Researcher: A loop phenylalanine stands out in this site on a TlpA family protein disulfide reductase from a Bacteroidota bacterium, ringed by side chains of an 81-residue minibinder.

The target is: MVKSMLFVILFLSKYCLAQDIADKKFEQFYQDDILKANGIQVVNFWASWCKPCIVELPYFEKINSEIGSNNFKVCLVNLDFNSKFRGAATDFIKNKKIKSKVVHINDTDPNEWINKVDSSWSGAIPATLIYVNGQKVFFKEGEMSYEELKAEILKAENKQN

The starting binder is: DEEEEIRKDVLRLHNSLKFLLGQMSMKELAEKMPDPAEFVKKMITWLEELLEKVKDEEIKKLIKATLEIVKDFGKFVEENQ

This is the structural model for those sequences.
């Protein structure tokens, strides 16, 4: 009895302690996390050097913890410039116990993919998108409040039907 | 190899800074950072270490070009503290 409970606790602890940030080219991220995904995907572009990004990141984590399922996922897409700053992103994710999926885009030239996300995007971060079954239904460049984020998710849920 | 990974890492910084500074002012970029002076210091240190380590002349040219961008930003940050 006690050994079985300790084993479960250790297993959950192991699962919560480690989240590797996957490095992907933008095209691979789009295929894996948008086109192949079912339901709603909330995508937030951020970097560890970006103060407004860091301020809003808990809102996305909270949404993920409240709603997350096989059909609703938050993906935090990291744009830190190089391996030196990518370490800071990893430390931030670990220290804040972020459970949302994190992907780092390792393309060397943002001109090759920024416009593919949204033709109106300047590339400034933070930026947020919502996809329903691989189709973009929301894009915003700039900060979002928790209430604004919830309102846009509700709109996306209505489009699922 | 190791120098090719360095090239990609430096190129990402180079292209990202040029892209951002084509979209916003140095003031706007610095305001997005918790500590722009620390960012500049870390990047200069990192690039100078790489410049001493790397043998490929084209990668050295890229590092030097990237250092110029970071140092120009650093001068702005220093003058506008």
């Amino acid at each position: 009895m006690v050994k079985s409970m300790l084993f479960v606790i250790l297993f959950l602890s192991k699962y919560c302690l480690a989240q590797d940030i996957a490095d992907k080219k933008f095209e691979q991220f789009y295929q894996d996390d948008i086109l192949k995904a079912n339901g709603i995907q909330v995508v937030n572009f951020w970097a560890s050097w970006c103060k407004p990004c860091i301020v809003e990141l808990p809102y996305f984590e909270k949404i993920n913890s409240e709603i997350g399922s096989n059909n609703f996922k938050v993906c935090l897409v990291n744009l830190d410039f190089n391996s030196k700053f990518r370490g800071a992103a990893t430390d931030f994710i670990k220290n804040k116990k972020i459970k949302s999926k994190v992907v780092h885009i390792n393309d060397t030239d943002p001109n090759e993919w920024i416009n593919k996300v949204d033709s109106s995007w300047s590339g400034a971060i933070p930026a947020t998108l919502i996809y329903v079954n691989g189709q973009k239904v929301f894009f915003k460049e700039g900060e979002m409040s928790y209430e604004e984020l919830k309102a846009e998710i509700l709109k996306a849920e209505n489009k699922q039907n | 190899d190791e120098e090719e990974e360095i090239r990609k890492d430096v190129l990402r910084l180079h292209n990202s800074l040029k892209f951002l500074l084509g979209q916003m002012s140095m003031k706007e970029l610095a305001e997005k950072m918790p500590d722009p002076a620390e960012f500049v210091k870390k990047m200069i240190t990192w690039l100078e270490e790489l410049l001493e380590k790397v043998k490929d002349e084209e990668i050295k040219k890229l590092i030097k070009a990237t250092l110029e961008i970071v140092k120009d930003f650093g001068k702005f940050v220093e003058e506008n503290q």

Modeller: Every structure and outcome here is computed rather than measured. Each trial mutates the parent, the best binder so far.

Researcher: How does binding shift with K8N/R12I? Both original residues touch target Thr108, and Arg12 also meets Phe81 and hydrogen-bonds to Asn106's backbone.

Modeller: Predicted binding shifts sharply downward, with no reliable placement of the binder. Isoleucine cannot supply arginine's hydrogen bond, though either mutation could be responsible.

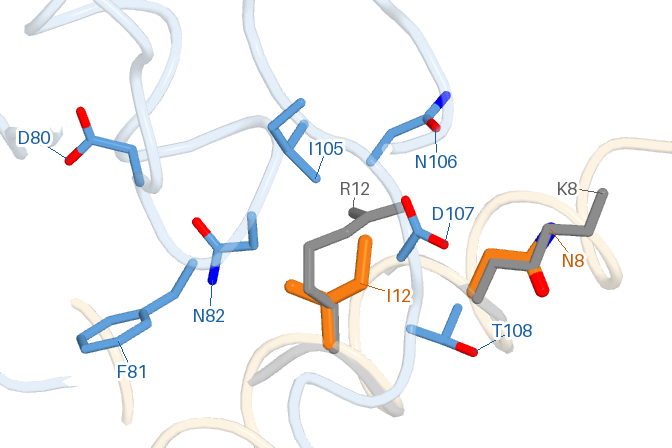
K8N/R12I overlaid on the parent's pose near target Phe81, Asn106 and Thr108, with old side chains gray, new ones orange and target residues blue. Only one of the repeated predictions is pictured each time, with dashes for its possible hydrogen bonds; a bond that most other predictions lack is treated as absent in the text.

Researcher: Would L17I/Q23K/M24L leave binding unaffected? Leu17 rests on target Phe81, while Gln23 and Met24 graze Ser122 and Ala124.

Modeller: No, predicted binding drops. Lys23 settles against target Ser122, but Ile17 and Leu24 make no lasting contact, and binder Leu20 leaves Phe81. Thinner packing around that ring may explain it.

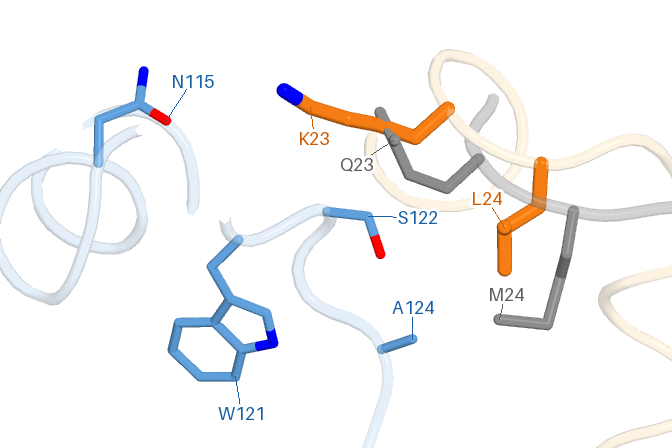
Q23K/M24L beside target Ser122 and Ala124.

Researcher: Would L13E/K42M bind better or worse? Leu13 touches target Phe81, and Lys42 touches Phe85.

Modeller: Far worse, in the prediction. Met42 keeps target Phe85 and Glu13 hydrogen-bonds to Asn82, but binder Asp9 and Leu17 lose contacts. A carboxylate probably covers Phe81 poorly.

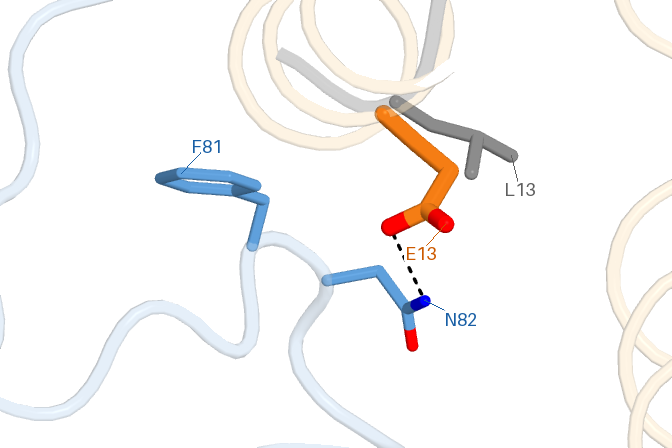
L13E beside target Phe81 and Asn82.

Researcher: True or false: D9A/E31Q favors binding. Asp9 hydrogen-bonds to target Ser83's backbone and side chain, while Glu31 brushes Lys51.

Modeller: False; predicted binding is strongly disfavored, and no dependable complex forms. Alanine's methyl group cannot accept those bonds, a plausible cause.

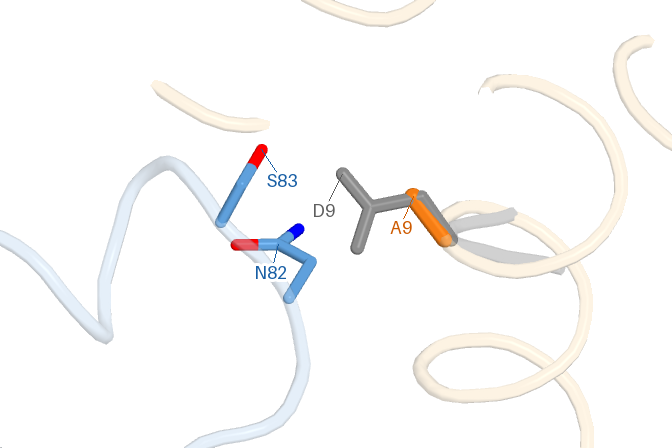
D9A overlaid on the parent's pose near target Asn82 and Ser83.

Researcher: Which way does D9S/R12P/F39Y move affinity? Asp9 bonds to target Ser83 and Arg12 to Asn106, while Phe39 meets Phe81 and Phe85.

Modeller: Steeply downward, as modelled. Ser9's backbone bonds to target Asn82 and Tyr39 to Ser48, but Pro12 retains only Thr108. Proline may also distort the first helix.

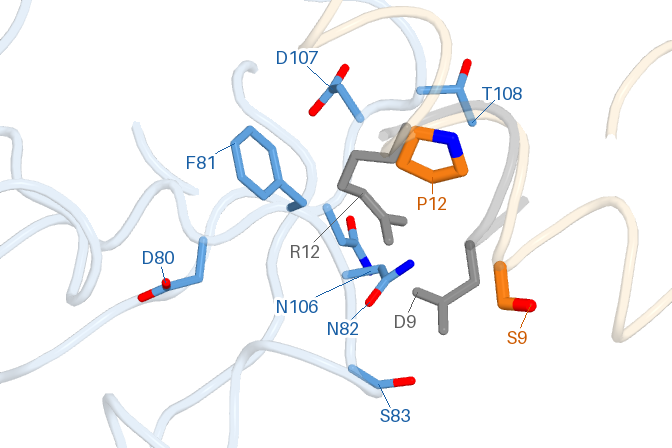
D9S/R12P near target Asn82, Ser83 and Thr108.

Researcher: Does D9E/L11F/M33S tighten or loosen the complex? The original residues contact target Ser83, Thr108 and Trp49, respectively.

Modeller: It greatly loosens the modelled complex. Glu9 and Phe11 keep those partners, while Ser33 trades packing for a bond to Trp49's backbone. Binder Arg12 and Lys32 each lose a bond to the target backbone, which may contribute.

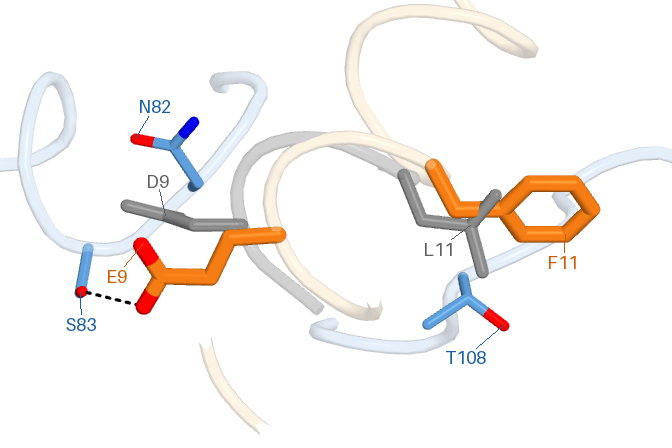
D9E/L11F near target Asn82, Ser83 and Thr108.

Researcher: How does binding shift with L20S/M33F? Leu20 and Met33 lie against target Trp49, and Leu20 also reaches Phe81.

Modeller: Far downward, by prediction. Phe33 keeps target Trp49, but Ser20 disengages and binder Leu29 loses that ring. Serine is probably too small and polar to bridge two aromatics.

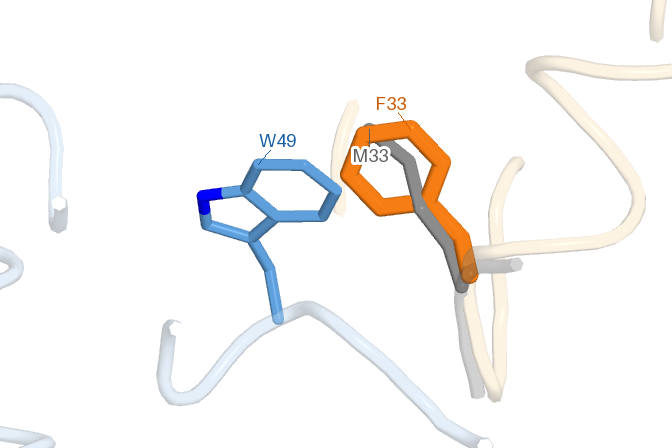
M33F beside target Trp49.

Researcher: Is binding unaffected by L11A/L17I/F19I? The leucines touch target Thr108 and Phe81, while Phe19 spans Pro110, Asn111, Ile114, Ser122 and Gly123.

Modeller: No, predicted binding falls heavily, leaving the pose uncertain. Losing Phe19's broad ring could matter, although L17I also featured in an earlier setback.

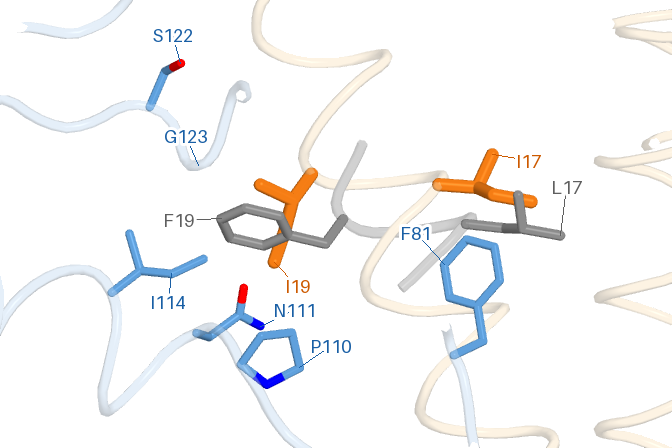
L17I/F19I near target Phe81, Pro110 and Ile114.

Researcher: Is R12L/L20P/F39L better or worse than the parent? All three original residues touch target Phe81.

Modeller: Worse, in the model. Leu12 packs from target Phe81 to Pro110 but lacks the Asn106 bond, Pro20 loses steady contact, and Leu39 only skims Phe81 and Phe85. The new packing apparently cannot compensate.

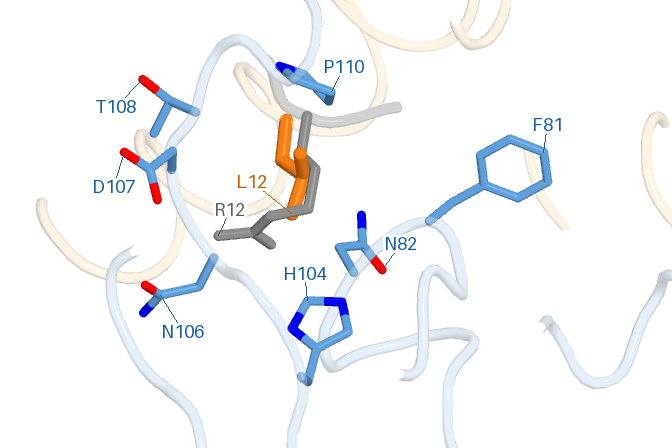
R12L among target Phe81, Asn106, Thr108 and Pro110.

Researcher: True or false: D9T/R12K/P34N helps binding. Asp9 and Arg12 bond to target Ser83 and Asn106, and Pro34 leans on Trp49.

Modeller: False; expected binding is much weaker, with no trustworthy pose to explain why. Keeping a positive charge at binder position 12 is insufficient in this combination.

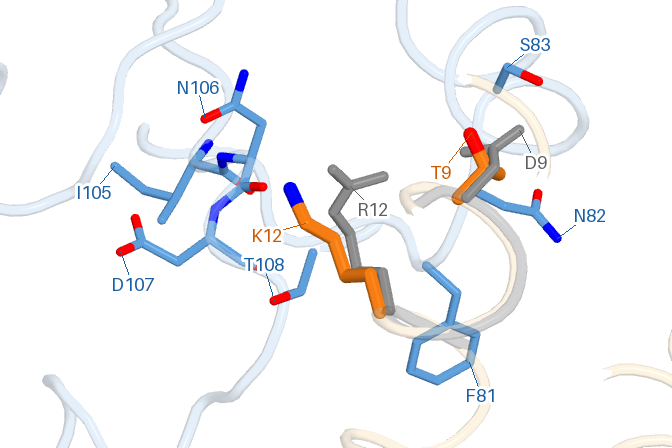
D9T/R12K overlaid on the parent's pose near target Ser83 and Asn106.

Researcher: Predict the direction for S16N/L17F/W46Y. Ser16 and Leu17 touch target Phe81, while Trp46 lies against Asn82 and Lys84.

Modeller: Upward; predicted affinity rises, making this the parent. Asn16 bonds to target Phe81's backbone and reaches Pro110, Phe17 stays against Phe81, and Tyr46 bonds to Asn82 while touching Lys84 and Phe85. Adding hydrogen bonds while preserving packing probably helps, though no mutation earns the credit alone.

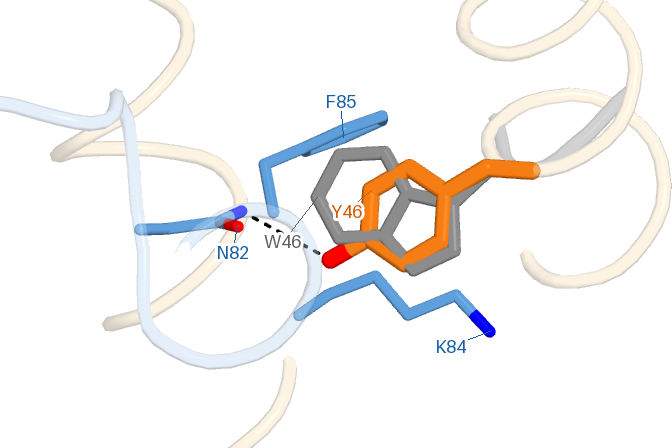
W46Y beside target Asn82, Lys84 and Phe85.

Researcher: Does N16I/Y46L tighten or loosen things? It replaces the residues now bonding to target Phe81 and Asn82.

Modeller: The modelled complex loosens greatly. Ile16 still touches target Phe81 and Pro110, and Leu46 touches Phe85, but both hydrogen bonds vanish. That suggests hydrophobic contact alone is inadequate for this pair.

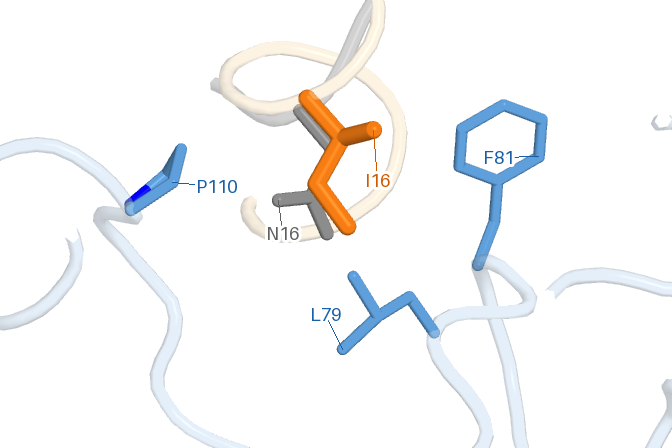
N16I beside target Phe81 and Pro110.

Researcher: How does K32Y/M33Y/P34E shift binding? Lys32 bonds to the backbones of target Lys51 and Ile125, Met33 touches Trp49, and Pro34 now touches Lys51.

Modeller: Sharply downward in the prediction, with no settled pose. Two bulky rings might crowd the target's Trp49 loop, but that is conjecture.

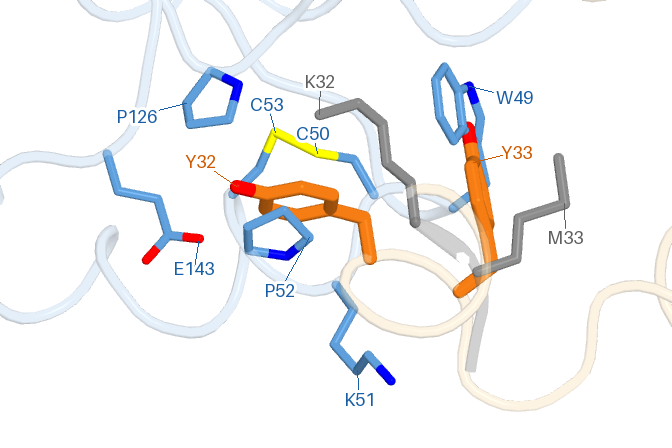
K32Y/M33Y overlaid on the parent's pose near target Trp49, Cys50 and Lys51.

Researcher: Would D9E/M33I leave binding unchanged? Asp9 now bonds only to target Asn82, through its own backbone, and Met33 rests on Trp49.

Modeller: No, predicted binding rises, and both mutations carry forward. Glu9 adds bonds to target Ser83's backbone and side chain, while Ile33 just grazes Trp49. Glutamate's reach may help, but D9E also appeared in a losing trial, so context seems to matter.

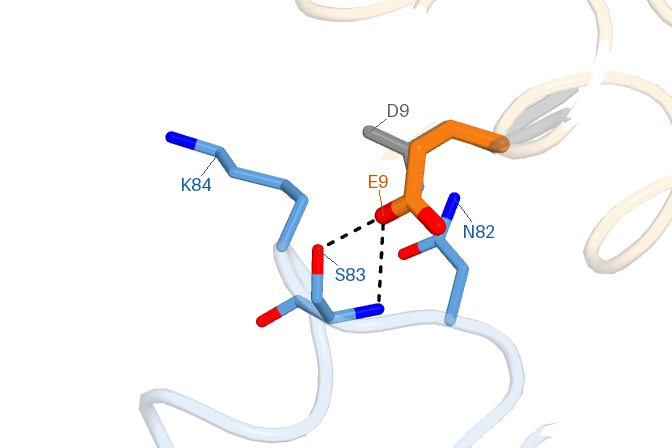
D9E beside target Asn82, Ser83 and Lys84.

Researcher: Would R12L/N15I bind better or worse? Arg12 and Asn15 bond to the backbones of target Asn106 and Thr108.

Modeller: Far worse, as computed, and the binder's position becomes unclear. Neither replacement side chain can hydrogen-bond, which probably releases that target loop.

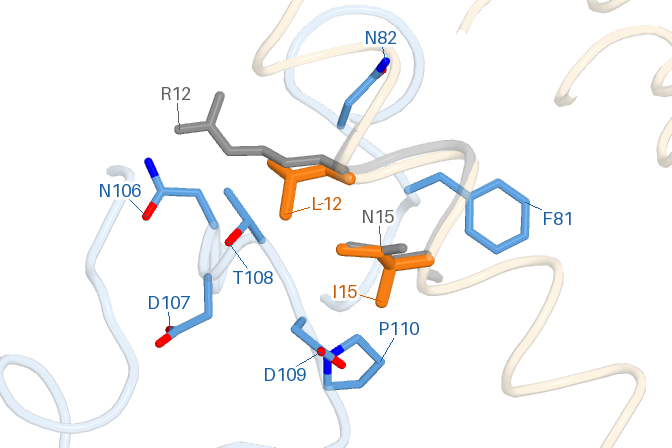
R12L/N15I overlaid on the parent's pose near target Asn106 and Thr108.

Researcher: True or false: Q23K/P34I favors binding. Gln23 contacts target Ser122, and Pro34 contacts Lys51.

Modeller: True; predicted binding improves, and both are kept. Ile34 packs against target Trp49 and Lys51 and bonds backbone to backbone with Trp49, which binder Ile33 now also meets. Lys23 hardly reaches target Ser122. Replacing proline frees a backbone NH, a plausible benefit, although earlier combinations that replaced it fared badly.

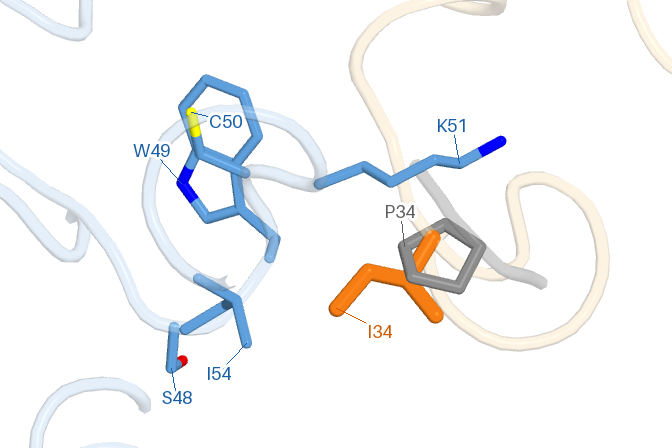
P34I beside target Trp49 and Lys51.

Researcher: Which design is best overall?

Modeller: The one carrying D9E/S16N/L17F/Q23K/M33I/P34I/W46Y, with a confidently modelled interface and far better predicted binding than the start.

Its sequence is: DEEEEIRKEVLRLHNNFKFLLGKMSMKELAEKIIDPAEFVKKMITYLEELLEKVKDEEIKKLIKATLEIVKDFGKFVEENQ

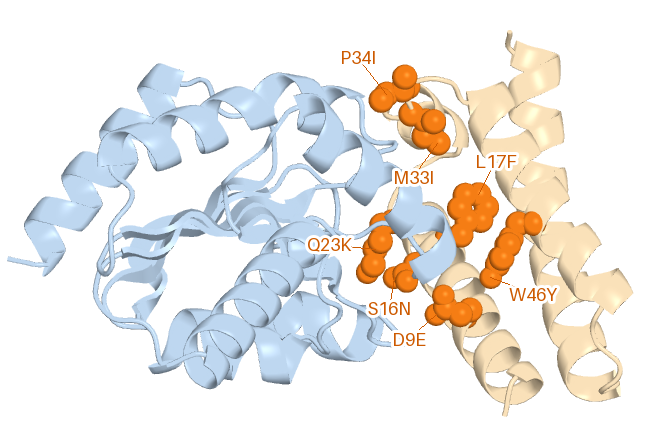
The final complex, with the target pale blue, the binder pale orange and changed side chains as orange spheres.

Researcher: What does this target want from a binder?

Modeller: The predictions favor hydrophobic cover for two target rings: binder Leu13, Phe17 and Met43 around Phe81, binder Leu29, Ile33 and Ile34 around Trp49, and Leu20 and Phe39 bridging both. Binder Phe19 covers the target's Pro110 and Ile114 patch.

They also favor polar partners for the target's loops and helix ends: binder Glu9 for Ser83, Arg12 for Asn106, Asn15 for Thr108, Asn16 for Phe81, Lys32 for Ile125 and Tyr46 for Asn82. Most engage the target's backbone.

They disfavor replacing those partners with hydrophobic residues, putting charged or small polar side chains at binder positions 13 and 20, and introducing proline within the first helix. Because the mutations came in groups, each single-position preference remains an inference.